The target was a Fur family transcriptional regulator from Siphonobacter, possibly a single domain of the full protein, and the binder was a nanobody (VHH). All structures and binding effects described here were inferred by computation, not observed.

Target sequence: MHSINHRIDAYCMERGIRKSIKRNQVATVLERIHESMDAEQVWLLLKKNHFQISIGAVYQALNWLVEHGFVEKQIQSDRKFIYQLSSSELNTSSVSGNEHSL

Starting nanobody: QVQLVEYGGGSVQAGGYLRLSCVASGSTFSIYVFGWYRQAPGKERELVASISTGGRTKYADSVKGRFTISRDNAKNTVYLQMNSLKPEDTAVYYCAALNIYNLTKYYWGQGTQVTVSS

The two are predicted to dock like this:
């Protein structure tokens, strides 16, 4: 079983897309927290986890992940978007012994 | 630095049930994602079930419909209800915790043996 980041990296390699550390960091938060979150919540959790990332970079990463099918975006009633791993990625989140995906 | 202690392991015949408990102490329970992992002899440790801070659950395909993870924040305890047990469920079961503010550090209990005989 492979982490979300392993799957994103494989996807990018197959298509000749440049890897992005920031994109992978955003995906890791969504995978490990396993909650629907808005962009500001993702950004705060990354900062609290000692990653240097701007809110703009978080939006860019989320938009890419949505565009490429890794993340689902939903409208909240107060005109904010929430994000979570797509249902196909949630069902495949088991890991090998060296990766601690909860 | 949360400490985790598992309870409830034992031996049971196929088709039986067990309920595991994981009691957490030494830290604020509500900021942790919890999971149950298992490891059979000669096999890699695998995720069985996890539960987020908000109560969202995730299950390995091999246990869906048979196992239920839950958490009781008032008792600082995570449960794994295991029904319709099969010999293939025989393993050491470990409770794991992940602090949402330190995603690189996992905490583990000592494990509890579950043995399912045919």
């Amino acid at each position: 079983m492979h982490s979300i980041n392993h799957r994103i990296d494989a996807y990018c390699m197959e298509r000749g897309i440049r890897k992005s550390i920031k994109r992978n960091q955003v995906a890791t938060v969504l995978e490990r927290i396993h909650e629907s979150m808005d962009a500001e919540q993702v950004w705060l959790l990354l900062k609290k986890n000692h990653f240097q990332i701007s809110i703009g970079a978080v939006y860019q990463a989320l938009n890419w992940l949505v565009e490429h099918g890794f993340v689902e975006k939903q409208i909240q009633s107060d005109r904010k978007f929430i994000y979570q791993l797509s249902s196909s990625e949630l069902n495949t989140s088991s890991v090998s012994g060296n990766e601690h995906s909860l | 630095q949360v400490q985790l202690v598992e309870y409830g392991g034992g031996s049971v015949q196929a088709g039986g049930y067990l309920r595991l408990s994981c009691v957490a102490s030494g830290s604020t329970f509500s900021i942790y994602v919890f999971g149950w992992y298992r490891q059979a002899p000669g096999k890699e440790r695998e995720l069985v079930a996890s539960i987020s801070t908000g109560g969202r659950t995730k299950y390995a395909d091999s246990v869906k419909g048979r196992f239920t993870i839950s958490r009781d924040n008032a008792k600082n305890t995570v449960y794994l209800q295991m029904n319709s047990l099969k010999p293939e469920d025989t393993a050491v079961y470990y409770c794991a915790a992940l602090n949402i503010y330190n995603l690189t550090k996992y905490y583990w209990g000592q494990g509890t043996q579950v043995t399912v005989s045919s």

Residues are numbered sequentially along each chain, not by an antibody scheme. The site on the target comprised two helical stretches, one bearing Val29, Arg32 and Ile33 and the other Leu45, Lys48 and Asn49, together with the loop residues His34 and Glu35. In the starting model, the nanobody's CDR3 lay against the helices and its CDR2 against the loop. Each round began from the parent, meaning the best design so far.

## Round 1: Arg56 to Asn

Binder Arg56, in CDR2, rested against target His34 and hydrogen-bonded to Ser36 and Gln84. Following its substitution by Asn, predicted affinity turned out higher, and the variant became the parent.

Asn56 hydrogen-bonded to target Glu35 and the backbone of His34. A neutral amide may have suited this loop better than a long, charged side chain.

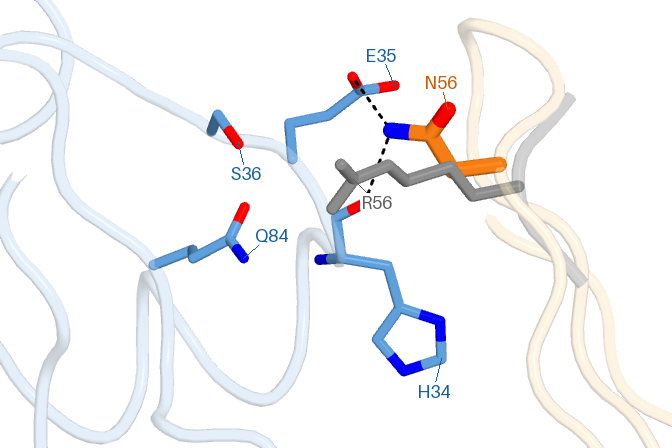
Arg56 to Asn, with the old side chain gray, the new one orange, and target His34, Glu35, Ser36 and Gln84 blue. The close-ups each come from a single predicted structure, whose polar contacts are dashed; the discussion ignores those that don't recur across predictions.

## Round 2: Val33 to Asn

Binder Val33, in CDR1, only grazed target Arg32, Ile33 and His34. With Asn in its place, binding was predicted to be far poorer, and the parent was kept.

The variant could not be placed reliably on the target. Possibly the valine filled a sheltered space where an amide would give up water without finding hydrogen-bond partners.

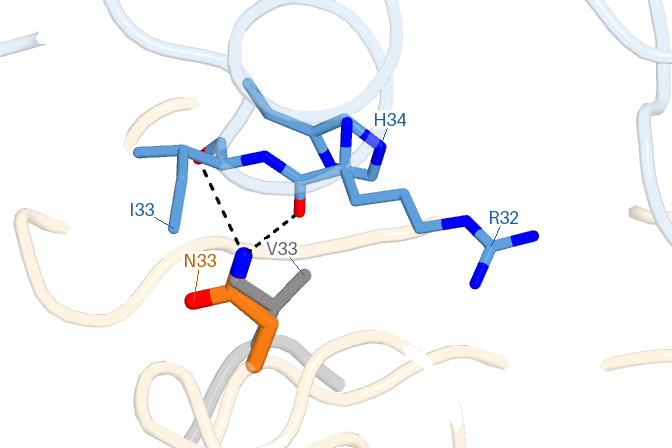
Val33 to Asn, beside target Arg32, Ile33 and His34.

## Round 3: Leu103 to Ile

Binder Leu103, in CDR3, lay against target Val29, Ile33 and Asn49, with backbone hydrogen bonds to Arg32 and Asn49. Computed affinity with Ile improved on the parent's, and the substitution was carried forward.

Ile103 kept both backbone bonds and exchanged the contact with target Ile33 for one with Phe51. Branching closer to the backbone probably fitted this largely nonpolar patch better without adding bulk.

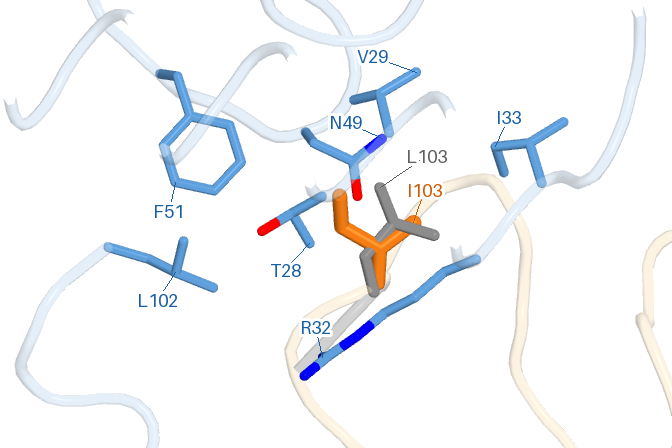
Leu103 to Ile, among target residues including Val29, Ile33, Asn49 and Phe51.

## Round 4: Lys58 to Leu and Leu98 to Asp

Binder Lys58, in CDR2, brushed target Glu31, His34 and Leu90, while CDR3's Leu98 leaned on target Arg32. The prediction was that these substitutions together would severely compromise binding, so neither was kept.

No dependable complex emerged. Asp might have paired with the arginine, but it also removed nonpolar packing, and both changes made the binder more negative near target Glu31. Their effects could not be separated.

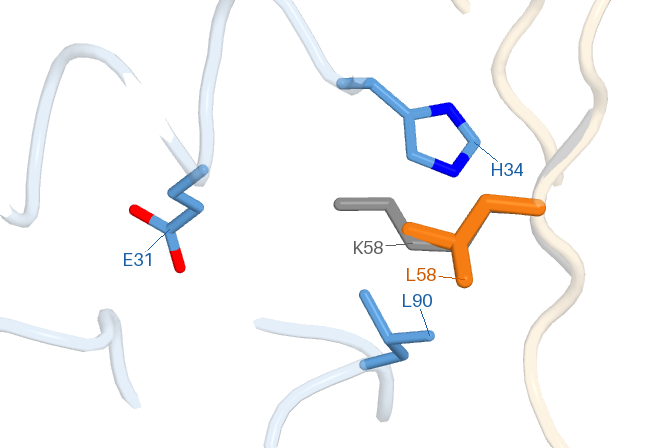
Lys58 to Leu, overlaid on the parent's pose, with target Glu31, His34 and Leu90.

## Round 5: Ser50 to Val and Gly54 to Arg

In the binder's CDR2, Ser50 scarcely reached target His34, and the backbone of Gly54 hydrogen-bonded to target Glu35. Modelled affinity after the two substitutions came out higher, and both entered the parent.

Val50 now packed against target His34, and Arg54 lay along target Glu35 while keeping the backbone bond. Elsewhere, binder Val33 closed onto target Ile33, and binder Tyr106 lost contact with target Val95. Fuller packing around the loop was a plausible reason, though neither substitution could be credited alone.

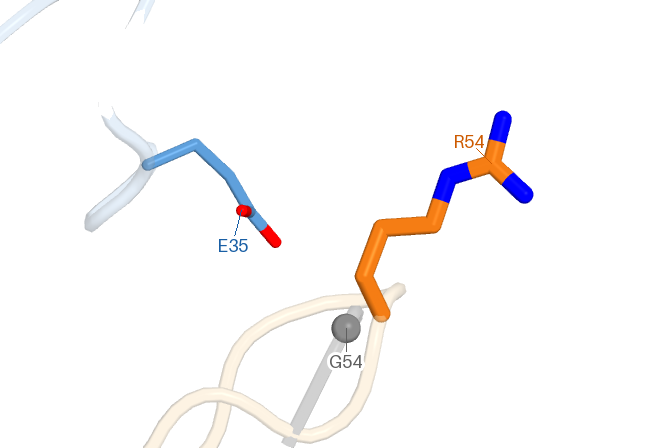
Gly54 to Arg, beside target Glu35.

## Round 6: Val50 to Thr and Tyr106 to Arg

Binder Val50 sat against target His34, and Tyr106, in CDR3, against target Arg32. With both substitutions made, binding was expected to be poorer, and the parent stood.

Thr50 kept its packing and added a hydrogen bond to target His34, but Arg106 brought a positive charge close to target Arg32. Among other changes, binder Arg54 gained a salt bridge to target Glu35, and binder Tyr101 left target Leu45. Charge repulsion may have outweighed the new bonds, although Thr50 could also have contributed.

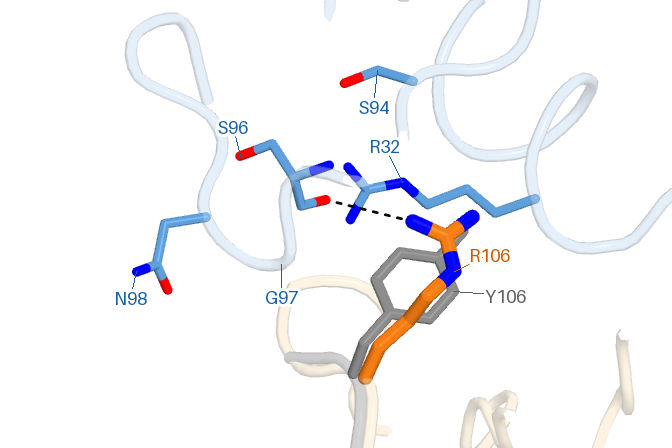
Tyr106 to Arg, with target Arg32, Ser94, Ser96, Gly97 and Asn98.

## Round 7: Ser52 to Tyr

Binder Ser52, in CDR2, nestled against target His34 and Glu35 and hydrogen-bonded to the latter. Predicted affinity with Tyr showed a steep decline from the parent, and the substitution was dropped.

The model gave no trustworthy placement. An aromatic ring probably could not fit where the small serine had brought its hydroxyl right up to the loop.

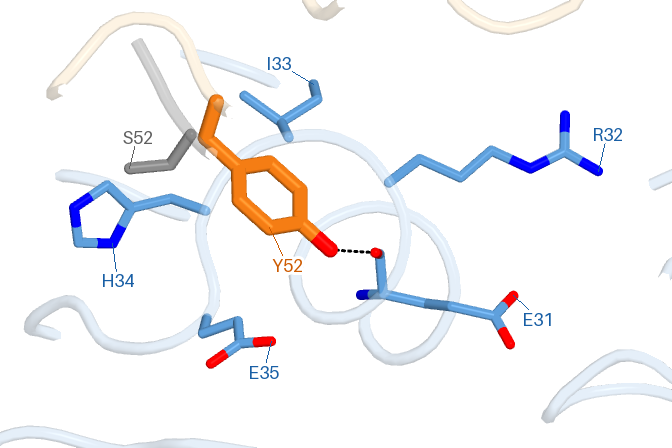
Ser52 to Tyr, alongside target residues Glu31 through Glu35.

## Round 8: Val50 to Ser and Ile103 to Asn

Binder Val50 contacted target His34, while binder Ile103 touched target Thr28, Val29, Asn49 and Phe51 and made its backbone bonds. According to the model, this pair would badly weaken binding, and the parent was retained.

The variant's position on the target was uncertain. Each substitution replaced a nonpolar side chain with a polar one, so lost hydrophobic packing at either position or both was the likely cause.

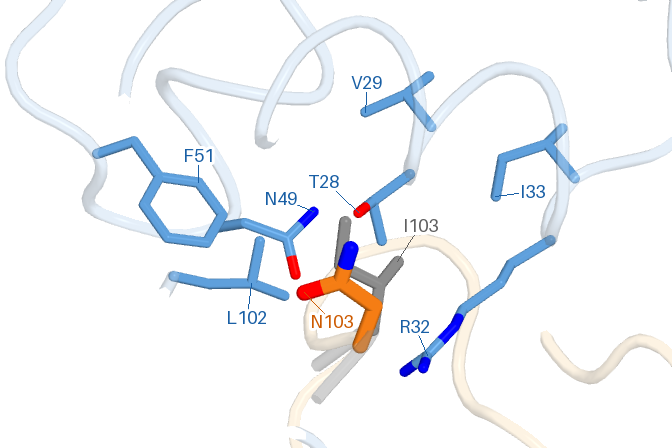
Ile103 to Asn, overlaid on the parent's pose, with target residues including Thr28, Val29, Asn49 and Phe51.

## Round 9: Ile103 to Trp

Binder Ile103, on the same target patch of Thr28, Val29, Asn49 and Phe51, was now changed alone. Computed affinity with Trp turned out far lower, so Ile stayed.

Trp103 also reached target Ile33, Leu45 and Leu46 and hydrogen-bonded to the Leu45 backbone. However, the nanobody shifted, and binder residues 100, 102 and 103 lost their backbone bonds to target Asn49. The large ring apparently gained its contacts by levering CDR3 out of position.

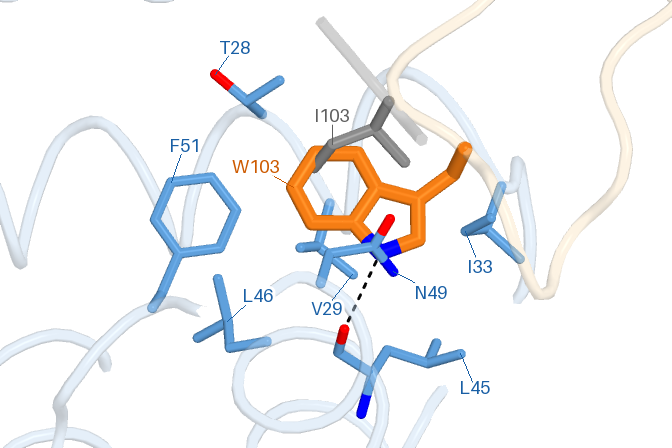
Ile103 to Trp, among target residues including Val29, Leu45, Leu46, Asn49 and Phe51.

## Round 10: Lys58 to Arg

In this parent, binder Lys58 rested on target Leu90. With Arg substituted, binding was predicted to be comparable, and Lys was kept.

Arg58 preserved the packing and added a hydrogen bond to the backbone of target Leu90. That bond may merely have replaced one with water, for little net gain.

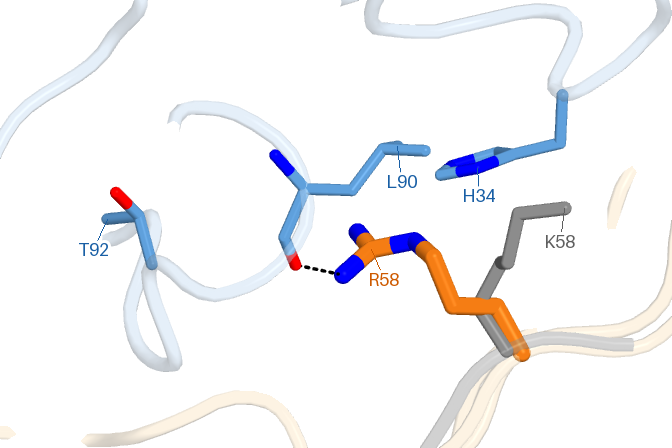
Lys58 to Arg, near target His34, Leu90 and Thr92.

## Round 11: Val33 to Ser and Thr104 to Ile

Binder Val33 lay against target Ile33, and Thr104, in CDR3, against target Leu102. The pair registered a decline in modelled affinity and was not carried forward.

Both contacts disappeared, leaving Ser33 just brushing target Arg32, and Ile104 target Arg32 and Phe51. A new hydrogen bond from binder Asp61 to target Asn91 seemingly did not repay the lost packing.

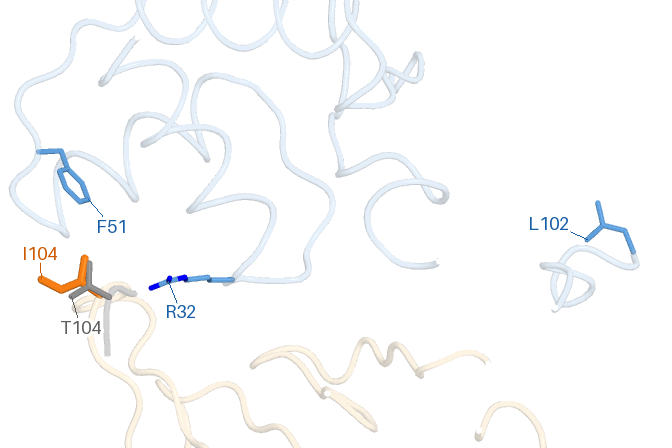
Thr104 to Ile, with target Arg32, Phe51 and Leu102.

## Round 12: Val33 to Asp and Ile100 to Val

Binder Val33 and CDR3's Ile100 both pressed on target Ile33, and the Ile100 backbone bonded to target Asn49. The calculation suggested that these substitutions would greatly impair binding, and both were discarded.

No reliable binding mode was found. A carboxylate beside a nonpolar residue was probably costly, and shortening Ile100 may have loosened the same cluster.

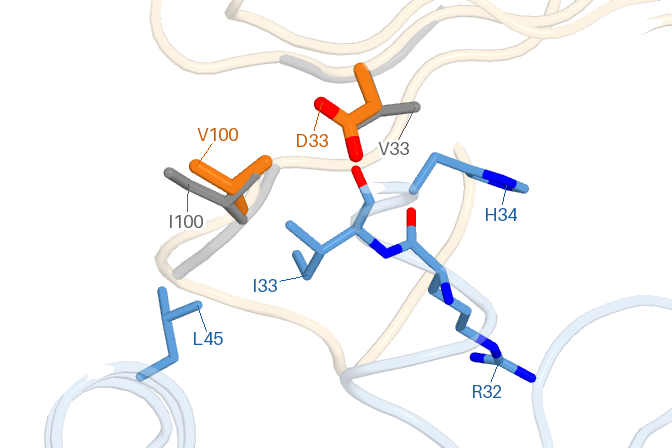
Val33 to Asp and Ile100 to Val, overlaid on the parent's pose, with target Arg32, Ile33, His34 and Leu45.

## Round 13: Thr53 to Ser and Ile100 to Ala

Binder Thr53, in CDR2, made only glancing contact with target Glu35, whereas binder Ile100 engaged target Ile33 and Asn49. Predicted affinity after both substitutions came out much lower, leaving the parent unchanged.

Ser53 remained marginal, and Ala100 hardly reached target Ile33 and Leu45. The nanobody shifted, with its Tyr101 replacing its Asn102 in backbone bonding to target Asn49, and its Ile103 sliding from target Val29 to Ile33 and Leu45. Lost bulk at position 100 seemed the likelier cause, but was not tested alone.

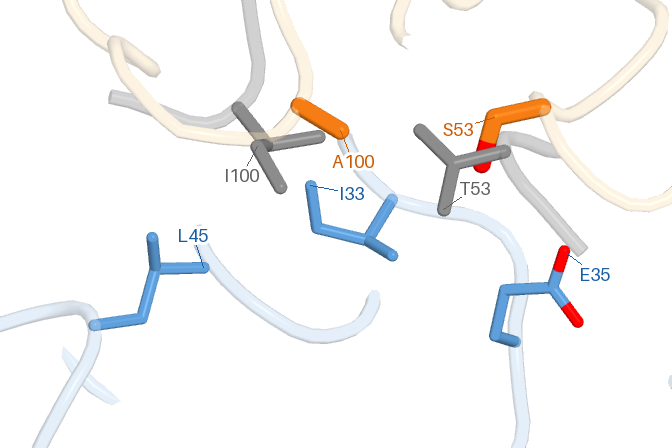
Ile100 to Ala and Thr53 to Ser, with target Ile33, Glu35 and Leu45.

## Round 14: Val33 to Tyr and Val50 to Gln

These two binder valines touched target Ile33 and His34, respectively. With both enlarged, binding was expected to be far poorer, and the valines were retained.

Tyr33 and Gln50 kept those partners, and Gln50 hydrogen-bonded to the target backbone at Arg32 and His34. But the nanobody moved, bringing its Tyr37, Leu47 and Lys58 onto target His34 while losing its Ser52 packing and Arg54 backbone bond. The added volume probably displaced CDR2.

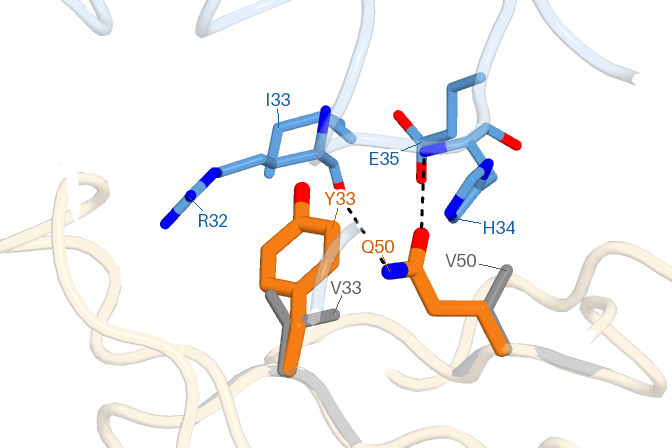
Val50 to Gln and Val33 to Tyr, with the parent overlaid on the variant's pose, beside target Arg32 through Glu35.

## Round 15: Tyr101 to Phe and Tyr106 to Asp

In the binder's CDR3, Tyr101 covered target Leu45 and Lys48, and Tyr106 leaned on target Arg32. The model indicated that this pair would strongly compromise binding, so it was set aside.

Without a credible complex, contacts could not explain the result. Phe removed only a hydroxyl while Asp removed a whole ring, which made position 106 the more plausible, though unproven, cause.

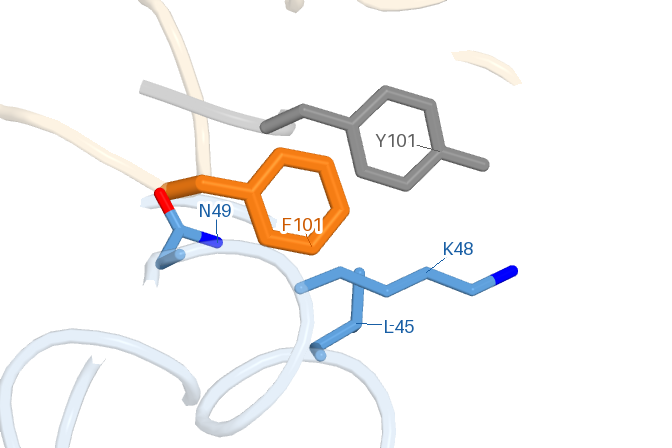
Tyr101 to Phe, overlaid on the parent's pose, with target Leu45, Lys48 and Asn49.

## Round 16: Asn56 to Gln

Binder Asn56 by now only skimmed target His34 and Glu35. Computed affinity with Gln turned out essentially unchanged, and Asn was kept.

Gln56 touched the same residues just as lightly, and binder Arg54 gained a salt bridge to target Glu35 without evident benefit. The position appeared peripheral enough to accept either amide.

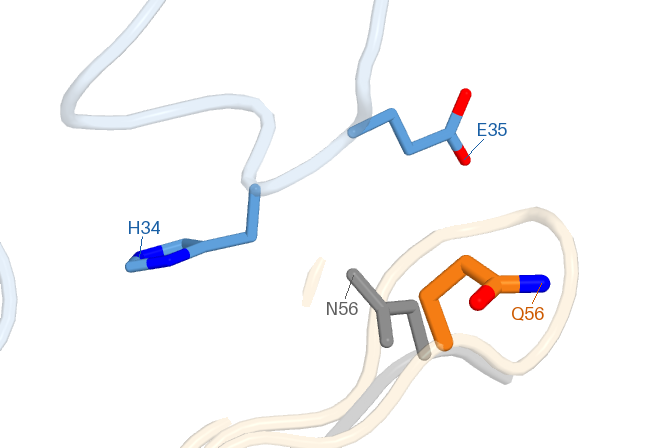
Asn56 to Gln, beside target His34 and Glu35.

## The best design and what the predictions favored

The best design arose in round 5 and carried Ser50 to Val, Gly54 to Arg, Arg56 to Asn and Leu103 to Ile. It was predicted to bind far better than the starting nanobody, with a confidently modelled interface.

Final nanobody: QVQLVEYGGGSVQAGGYLRLSCVASGSTFSIYVFGWYRQAPGKERELVAVISTRGNTKYADSVKGRFTISRDNAKNTVYLQMNSLKPEDTAVYYCAALNIYNITKYYWGQGTQVTVSS

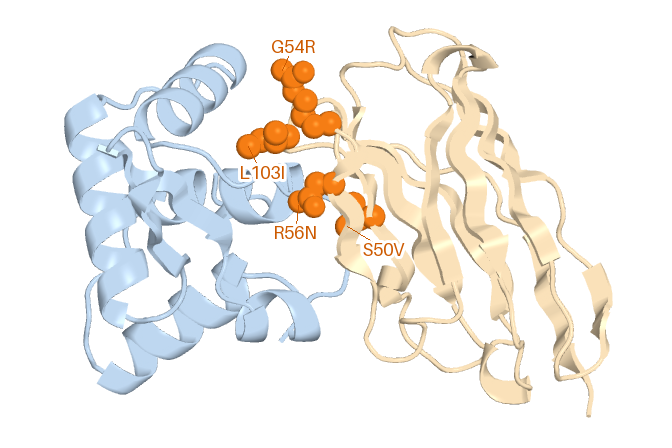
The whole final complex, with the target pale blue, the binder pale orange, and side chains that differ from the start as orange spheres.

Against the target's helices, the predictions favored a CDR3 whose backbone at positions 100, 102 and 103 bonded to target Asn49. Binder position 103 did best with a medium-sized hydrophobic side chain, Ile ahead of Leu and far ahead of Trp. Binder Val33 and Ile100 supplied nonpolar packing on target Ile33, binder Leu98 and Tyr106 on target Arg32, and binder Tyr101 on target Leu45 and Lys48, though most were varied only in pairs.

Against target His34 and Glu35, the predictions favored a small Ser at binder position 52, a neutral amide at 56, and Val50 together with Arg54. Position 58 accepted Lys or Arg.

They disfavored polar replacements at binder position 33 and large rings at 52 or 103. Less certainly, they also disfavored trimming Ile100 or placing charges at 98 or 106. Extra contacts brought no predicted benefit when they displaced the binder's backbone bonds to target Asn49 or Glu35.